Designing a helical minibinder against YbeY

The chemical problem at this site was to cover two kinds of surface with one small protein. The target, the rRNA maturation RNase YbeY from Oscillospiraceae, offered a helix bearing positively charged arginines and, beside it, a loop of mixed polar and hydrophobic residues. Long side chains such as arginine combine a charged tip with a greasy stem, so a binder can approach them through charge, through packing, or both.

Target sequence: MASNLKVIINNPQTTIKIPSGTRMLVRRSCHAALEYEQYDHRADIYVDFVDNEMLNKFKSKRVSTIEAPEVIADPSDQEECLGTLYISVERVIELTKVYNRPFEMGIVYAAVHGVLNLLGQYYTDKPAKDDQMLKEAKILTQLGFSPIVGF

Starting binder, 91 residues: QSSSSSSEDFSAEELELLEIAREILKELKQKKKRVAPKDIEKLKKIIKMIVRIIKKEMKKYNNPDFIDEVMEIIDVLEDLIDDLNFEIKQQ

This is the structural model for those sequences.
């Protein structure tokens, strides 16, 4: 499983200082999400840490959900590449204050949600959104984070 | 994941590379604390060169647990680069 996943992480923004360990959390989160989905194909995932200004510019023609405004997914049409995640660490930090949750949990949630979006899992109907929320909570629990109300 | 793998599962060559990478990381963290602001670009270039070399050497191996351990070290080195980029902007 791990030999099929390649996570390429870049940080093009300098608006905020990225907390130590964030890259490792993103890599572990991508692995956990694919493992939970039993995805057994070659998977390249690009991850860019952006600020809110960059995030707003990247929304067009990409996957953005109300449940996770801190991440945008850009699925790839290439066979061995799932696509690119744009994660605003600035927005994750803002949301830790709103939801009173650890930064690490916010990063893990953003990466997990983003990977599921790359796999085509993003919905408009409430039952499907609730099912995805439960799945995301299970993945976070496997990574060692207790889900709390109001991510 | 790789953190759950015992170091006894690695070949002698893999253990040597891991030890070298860990010593370099320790030295770079210490030097970062002592680097004057005007020398930050030099340190950043050194870290980038070390990451490139480690990635090149890592490709010679195919043990997944070893690769995961090396990637954790690379992640910390990339975190150091991120910190230095932020410090440059604050100047």
């Amino acid at each position: 499983m791990a030999s099929n996943l390649k996570v390429i992480i870049n940080n093009p923004q300098t608006t905020i200082k990225i907390p130590s360990g964030t890259r490792m959390l993103v890599r572990r989160s991508c692995h956990a999400a694919l493992e939970y989905e039993q995805y057994d194909h070659r998977a390249d995932i690009y991850v860019d840490f952006v600020d809110n200004e960059m995030l707003n510019k990247f929304k067009s023609k990409r996957v953005s959900t109300i449940e996770a405004p801190e991440v945008i997914a850009d699925p790839s049409d290439q066979e061995e590449c799932l696509g690119t995640l744009y994660i605003s660490v600035e927005r994750v930090i803002e949301l830790t204050k709103v939801y009173n949750r650890p930064f690490e949990m916010g990063i893990v949630y953003a990466a997990v949600h983003g990977v599921l979006n790359l796999l085509g899992q993003y919905y408009t109907d409430k039952p499907a959104k609730d099912d995805q929320m439960l799945k995301e909570a299970k993945i976070l629990t496997q990574l060692g984070f207790s889900p709390i109300v109001g991510f | 994941q790789s953190s759950s793998s015992s170091s006894e599962d690695f070949s002698a060559e893999e253990l040597e590379l891991l030890e070298i990478a860990r010593e370099i990381l320790k030295e770079l963290k210490q030097k970062k604390k002592r680097v004057a602001p005007k020398d930050i670009e030099k340190l950043k270039k050194i870290i980038k060169m070390i990451v490139r070399i480690i990635k090149k050497e890592m490709k010679k191996y195919n043990n997944p647990d070893f690769i995961d351990e090396v990637m954790e070290i690379i992640d910390v080195l990339e975190d150091l680069i991120d910190d230095l980029n932020f410090e440059i902007k604050q100047q």

All structures and binding outcomes here were computed, and none was measured.

The starting binder met the target with its third helix. Toward the target's helix, Glu72 lay against Met24, Asp75 formed a salt bridge with Arg27, and Asp79 and Asp82 formed salt bridges with Arg23, which Asp75 and Glu78 also touched. Toward the target's loop, Asp79 hydrogen-bonded to the backbone of Gly21, Asp82 to Asn11, and Lys89 to the backbone of Thr14, while Phe86 rested on Ile16 and Lys17, and Asp83 on Lys17. Each mutant was made from the working design, the best binder so far, and compared with it. Mutations always refer to the binder.

Predicted affinity following Met71→Gln + Asp75→Ala + Asp82→Ser turned out far lower, and the mutant had no reliable placement on the target. Met71 had only grazed the target's Arg27, but the aspartates had paired with Arg27 and Arg23. Neither alanine nor serine carries a charge, so lost salt bridges were a likely cause, although the mutations were not separated.

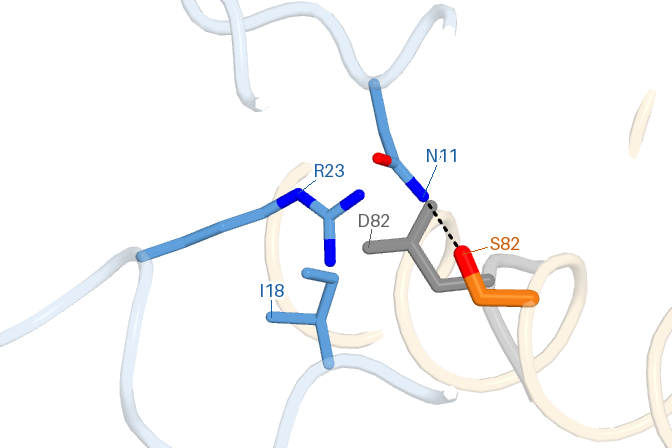
Asp82→Ser near the target's Asn11, Ile18 and Arg23, with the old side chain gray, the new one orange and target residues blue. The close-ups each come from a single predicted structure, whose polar contacts are dashed; only those that persist from model to model count as bonds in the text.

For the Ser5→Pro + Glu78→Ala mutant, the interface was predicted to bind worse. Ser5, in a binder loop, had no lasting contact with the target, whereas Glu78 had leaned on the target's Arg23. With no dependable model of the new complex, the cost could not be assigned to the stiffer loop or the shorter side chain.

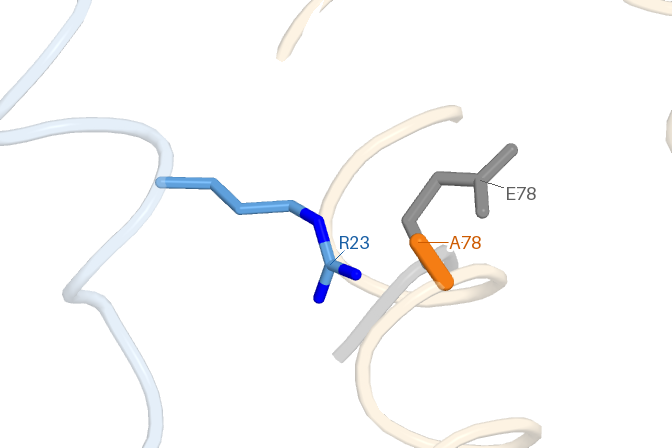
Glu78→Ala beside the target's Arg23.

When the binder underwent Asp82→Gln + Asn85→His, its complex was expected to form far less readily, and its arrangement became uncertain. Asn85 had merely brushed the target's Thr14, while Asp82 had linked Asn11 and Arg23. Glutamine can hydrogen-bond, but it is longer than aspartate and neutral, so it probably could not serve both partners.

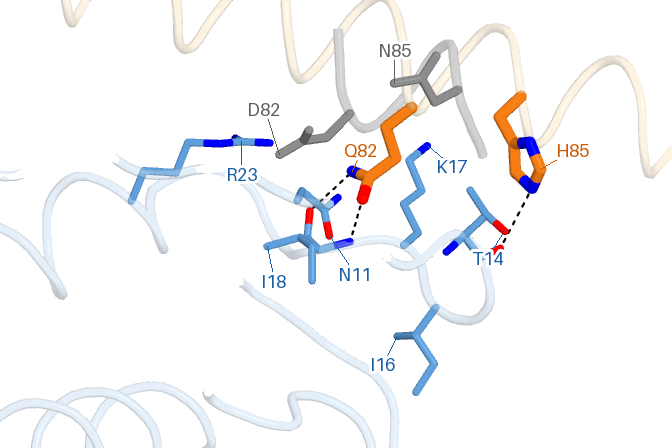
Asp82→Gln + Asn85→His near the target's Asn11, Thr14 and Arg23.

Met71→Ala + Asp79→Leu + Lys89→Tyr was worth a look, because it greatly impaired predicted binding. No trustworthy complex emerged. Leucine's side chain could supply neither Asp79's salt bridge to the target's Arg23 nor its hydrogen bond to Gly21. That was a plausible cause, but the mutant also shortened residue 71 and replaced the lysine that had bonded to Thr14.

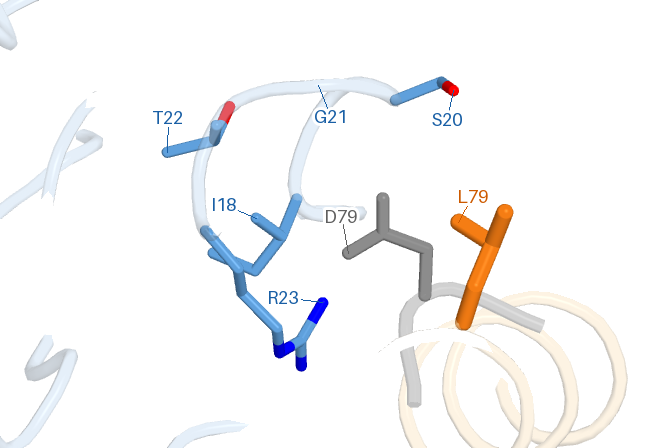
Asp79→Leu near the target's Ser20, Gly21 and Arg23.

The Glu78→Leu + Phe86→Ala mutant was expected to bind far less tightly than the working design, and it found no definite position. Phe86 had spread its ring over the target's Ile16 and Lys17, a surface that a methyl group could hardly cover. Placing leucine beside Arg23 may also have contributed.

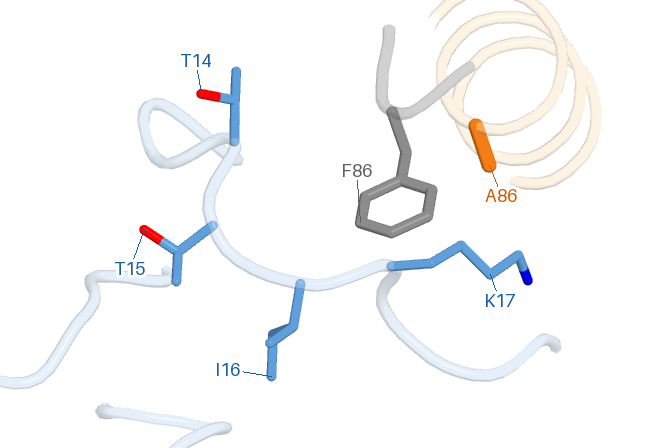
Phe86→Ala near the target's Ile16 and Lys17.

Computed affinity following Asp68→Tyr + Asp75→Lys came out far lower, again without a credible complex. Asp68 had made no regular contact, but Asp75 had sat against the target's Arg23 and paired with Arg27. A lysine there presumably exchanged attraction for repulsion, though the tyrosine's share was unknown.

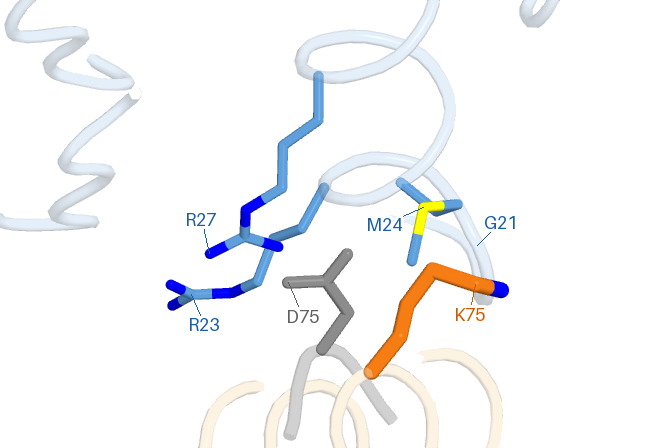
Asp75→Lys near the target's Arg23, Met24 and Arg27.

For Glu78→Ser + Phe86→Trp, the modelled interface bound about as well as before. Ser78 still touched the target's Arg23 and gained a backbone hydrogen bond with it. Trp86 kept Ile16 and Lys17 and reached Thr15. Elsewhere, the binder's Met71 settled against Arg27, and Glu72 paired with Arg28. Position 78 apparently did not need a charge, and position 86 could accept another aromatic ring, but the extra contacts brought no clear gain. The mutant was not kept.

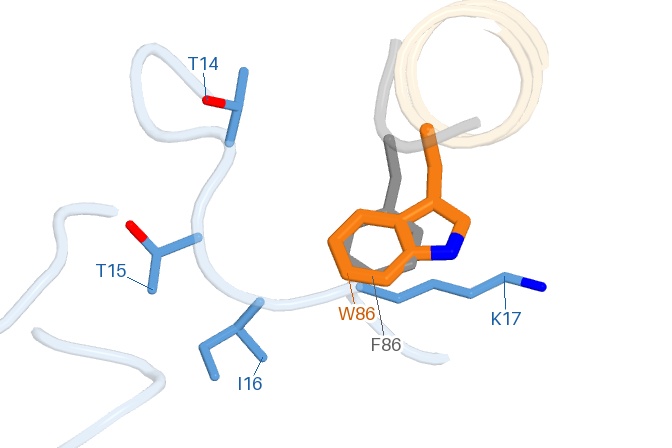
Phe86→Trp near the target's Thr15, Ile16 and Lys17.

With Asp83→Arg + Phe86→Asn, the complex was predicted to form far less readily, and the binder could not be placed with any assurance. Both original residues had touched the target's Lys17. Arginine brought a like charge toward that lysine, and asparagine offered a small polar group to the hydrophobic Ile16. Either could have been harmful.

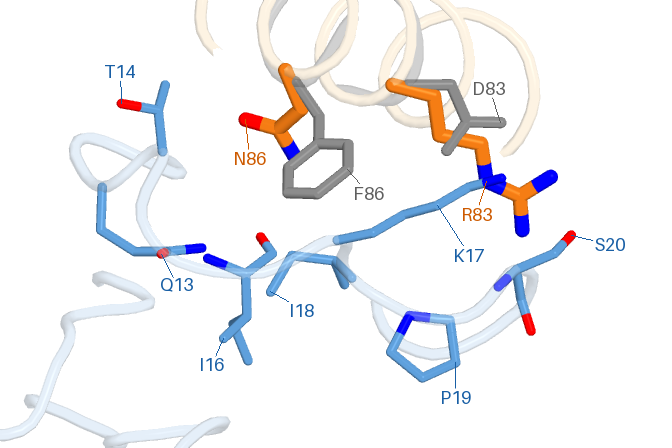
Asp83→Arg + Phe86→Asn laid onto the earlier design's pose, near the target's Ile16 and Lys17.

Asp68→Leu + Asn85→Ser deserved a look, because it weakened computed binding. Leu68 made a new contact with the target's Arg27, as did the binder's Met71, while Glu72 paired with Arg28 and Pro64 reached Ser3. At the other end, Ser85 lost the faint touch on Thr14, and Asp82 no longer nestled against Asn11. Gains at one end of the helix may have come at the expense of the other.

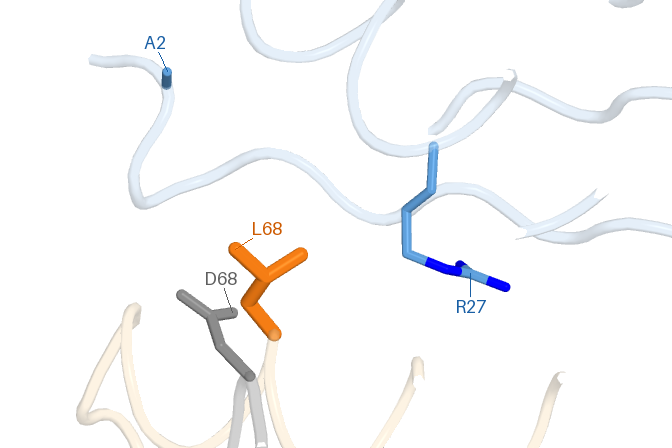
Asp68→Leu near the target's Ala2 and Arg27.

The Glu78→Ala + Lys89→Ala + Gln90→His mutant was predicted to bind more tightly, and it became the working design. Ala78 still met the target's Arg23. Ala89 stayed against Thr14 but lacked the lysine's hydrogen bond to its backbone, and His90 now made such a bond where Gln90 had been uninvolved. Small side chains may have preserved the packing with less flexibility to lose, although no single mutation could be credited. Glu78→Ala had earlier fared worse alongside Ser5→Pro, so its companions evidently mattered.

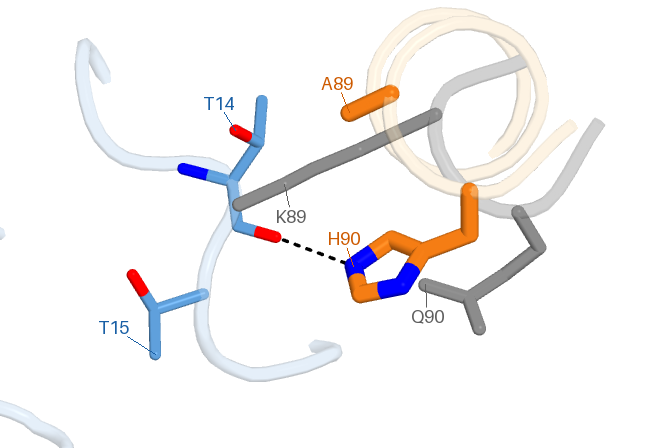
Lys89→Ala + Gln90→His near the target's Thr14 and Thr15.

Predicted affinity following Ile46→Lys + Met71→Ile turned out higher, and both mutations were carried forward. Ile71 rested firmly on the target's Arg27, which methionine had only skimmed. A branched, less flexible side chain may have suited the arginine's stem. Residue 46, in the second helix, stayed clear of the target, but an indirect contribution remained possible.

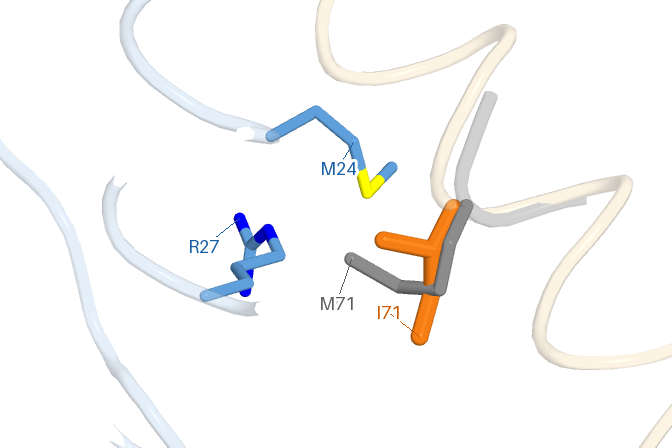
Met71→Ile near the target's Met24 and Arg27.

For the Ala36→Ser + Ile53→Glu mutant, the interface was computed to bind better, making this the new working design. Neither residue 36, in a loop, nor residue 53, in the second helix, engaged the target before or after. Contacts did not explain the gain, which may have arisen from the binder's own fold or charge.

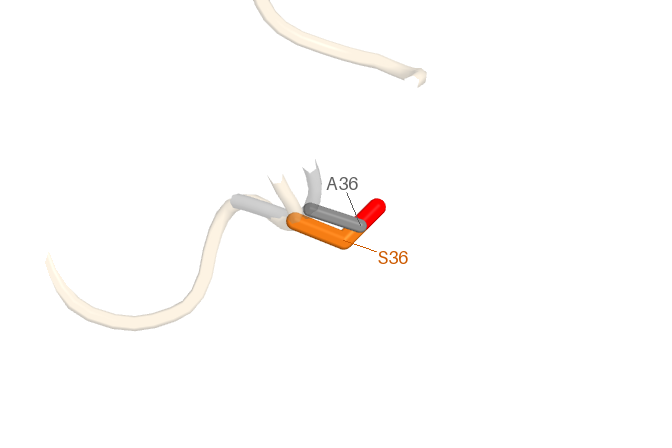
Ala36→Ser, with no target residue close enough to be drawn.

When the binder took on Ser3→Leu + Pro64→Gln + Asn85→Ser, its complex was expected to form far less readily. Leu3 stayed off the target, Gln64 grazed the target's Ser3, and residue 85 remained marginal at Thr14. The binder's Ile54 and Met58 reached the target's Leu5, and Lys55 paired with Asp44, but Glu72 left Met24. This suggested a shifted binder whose new contacts did not repay the disturbance.

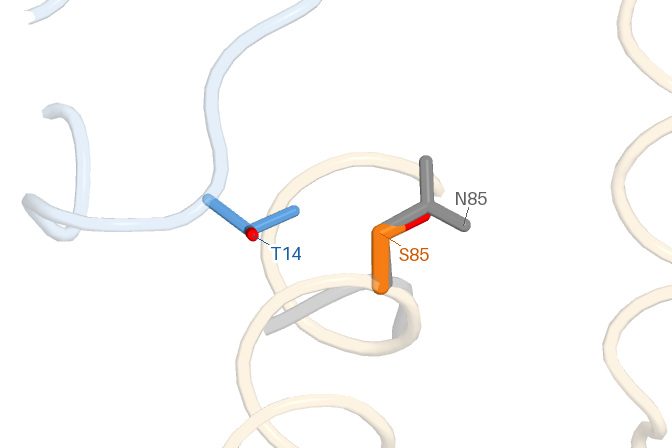
Asn85→Ser beside the target's Thr14.

Asn63→Asp + Pro64→Gln + Phe86→Met merited attention, because it impaired predicted binding. Residues 63 and 64, at the start of the third helix, made no lasting target contact. Met86 touched the target's Thr14 and Ile16 but gave up Lys17, which formed a salt bridge with the binder's Asp83. Glu72 again lost Met24. A flexible chain seemed a poor substitute for a flat ring, though the other mutations clouded that reading.

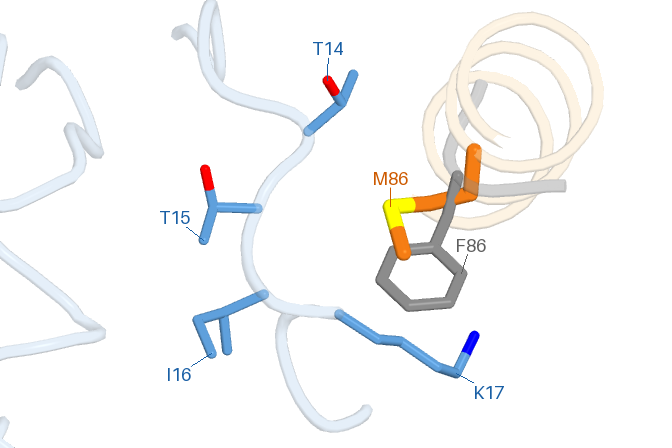
Phe86→Met near the target's Thr14, Ile16 and Lys17.

The Glu72→Gln + Asp82→Pro + Ala89→Leu mutant was expected to bind far less tightly than the working design, and its placement was unresolved. Proline removed the carboxylate that had held the target's Asn11 and Arg23, and it tends to distort a helix. It was the leading suspect, although the residues facing Met24 and Thr14 changed too.

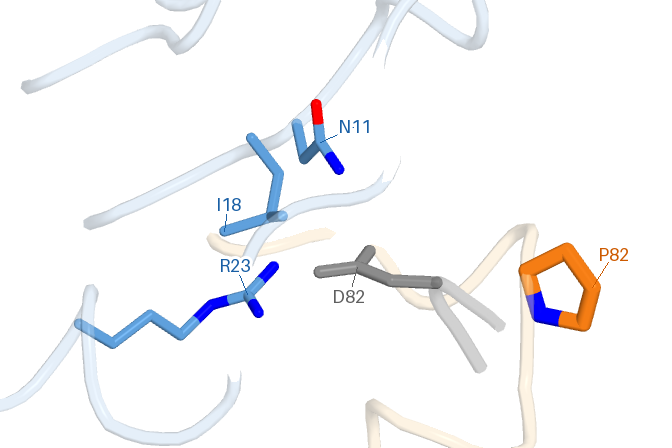
Asp82→Pro laid onto the earlier design's pose, near the target's Asn11, Ile18 and Arg23.

Modelled affinity following Glu19→Gln + Phe86→Met proved far lower. Residue 19, in the first helix, remained away from the target. Met86 now touched only the target's Thr14, leaving both Ile16 and Lys17. Once more the binder's Asp83 paired with Lys17 and Glu72 lost Met24. The recurrence with a different companion mutation strengthened the inference that the ring helped seat the whole helix.

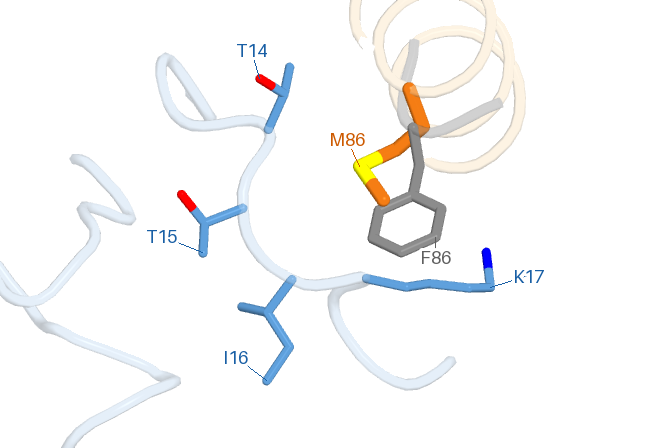
Phe86→Met near the target's Thr14, Thr15, Ile16 and Lys17.

For Asp82→Gln + Asn85→Lys + His90→Ser, the interface was predicted to bind far worse, and no convincing complex was obtained. Asn85 and, by this stage, His90 had only light contact with the target around Thr14. Losing Asp82's hold on Asn11 and Arg23 was the likelier cause, perhaps compounded by a new positive charge nearby.

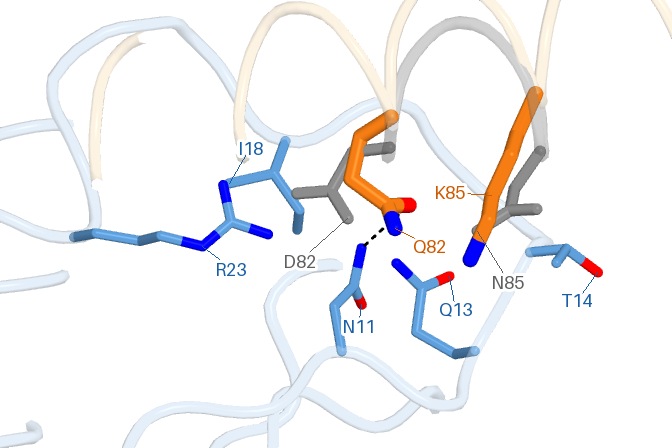
Asp82→Gln + Asn85→Lys near the target's Asn11, Thr14 and Arg23.

The best design overall therefore carried Ala36→Ser + Ile46→Lys + Ile53→Glu + Met71→Ile + Glu78→Ala + Lys89→Ala + Gln90→His. It was predicted to bind far better than the starting binder, with a confidently modelled interface.

Final binder: QSSSSSSEDFSAEELELLEIAREILKELKQKKKRVSPKDIEKLKKKIKMIVREIKKEMKKYNNPDFIDEVIEIIDVLADLIDDLNFEIAHQ

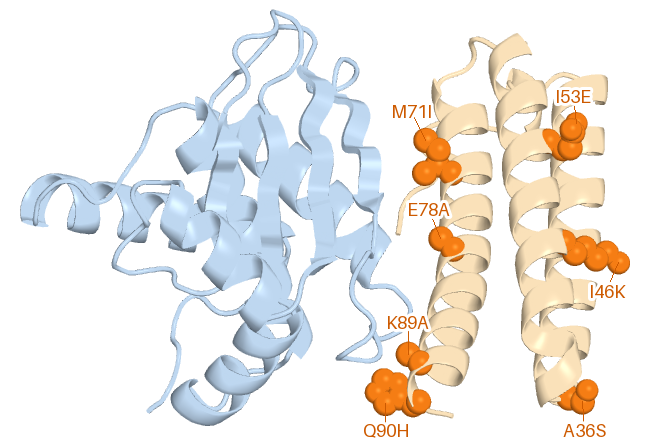
The final complex, with the target pale blue, the binder pale orange and side chains that differ from the start as orange spheres.

The predictions favored a helix that presented aspartates at binder positions 75, 79 and 82 to the target's Arg27 and Arg23, with Asp82 also bonding to Asn11. They favored an aromatic ring at 86 over Ile16 and Lys17, either phenylalanine or, in one mutant, tryptophan. Around this core, the best design placed hydrophobic Ile71 against Arg27, Glu72 against Met24, and small alanines at 78 and 89 against Arg23 and Thr14. His90 was retained, but its hydrogen bond did not persist.

Because every mutant combined changes, these preferences remained inferences. The predictions argued against neutralizing or reversing the central aspartates, putting proline in the middle of the binding helix, or replacing the ring at 86 with a small, polar or flexible side chain. They also gave no reason to trade established contacts at Asn11 or Met24 for new ones at the edge of the site.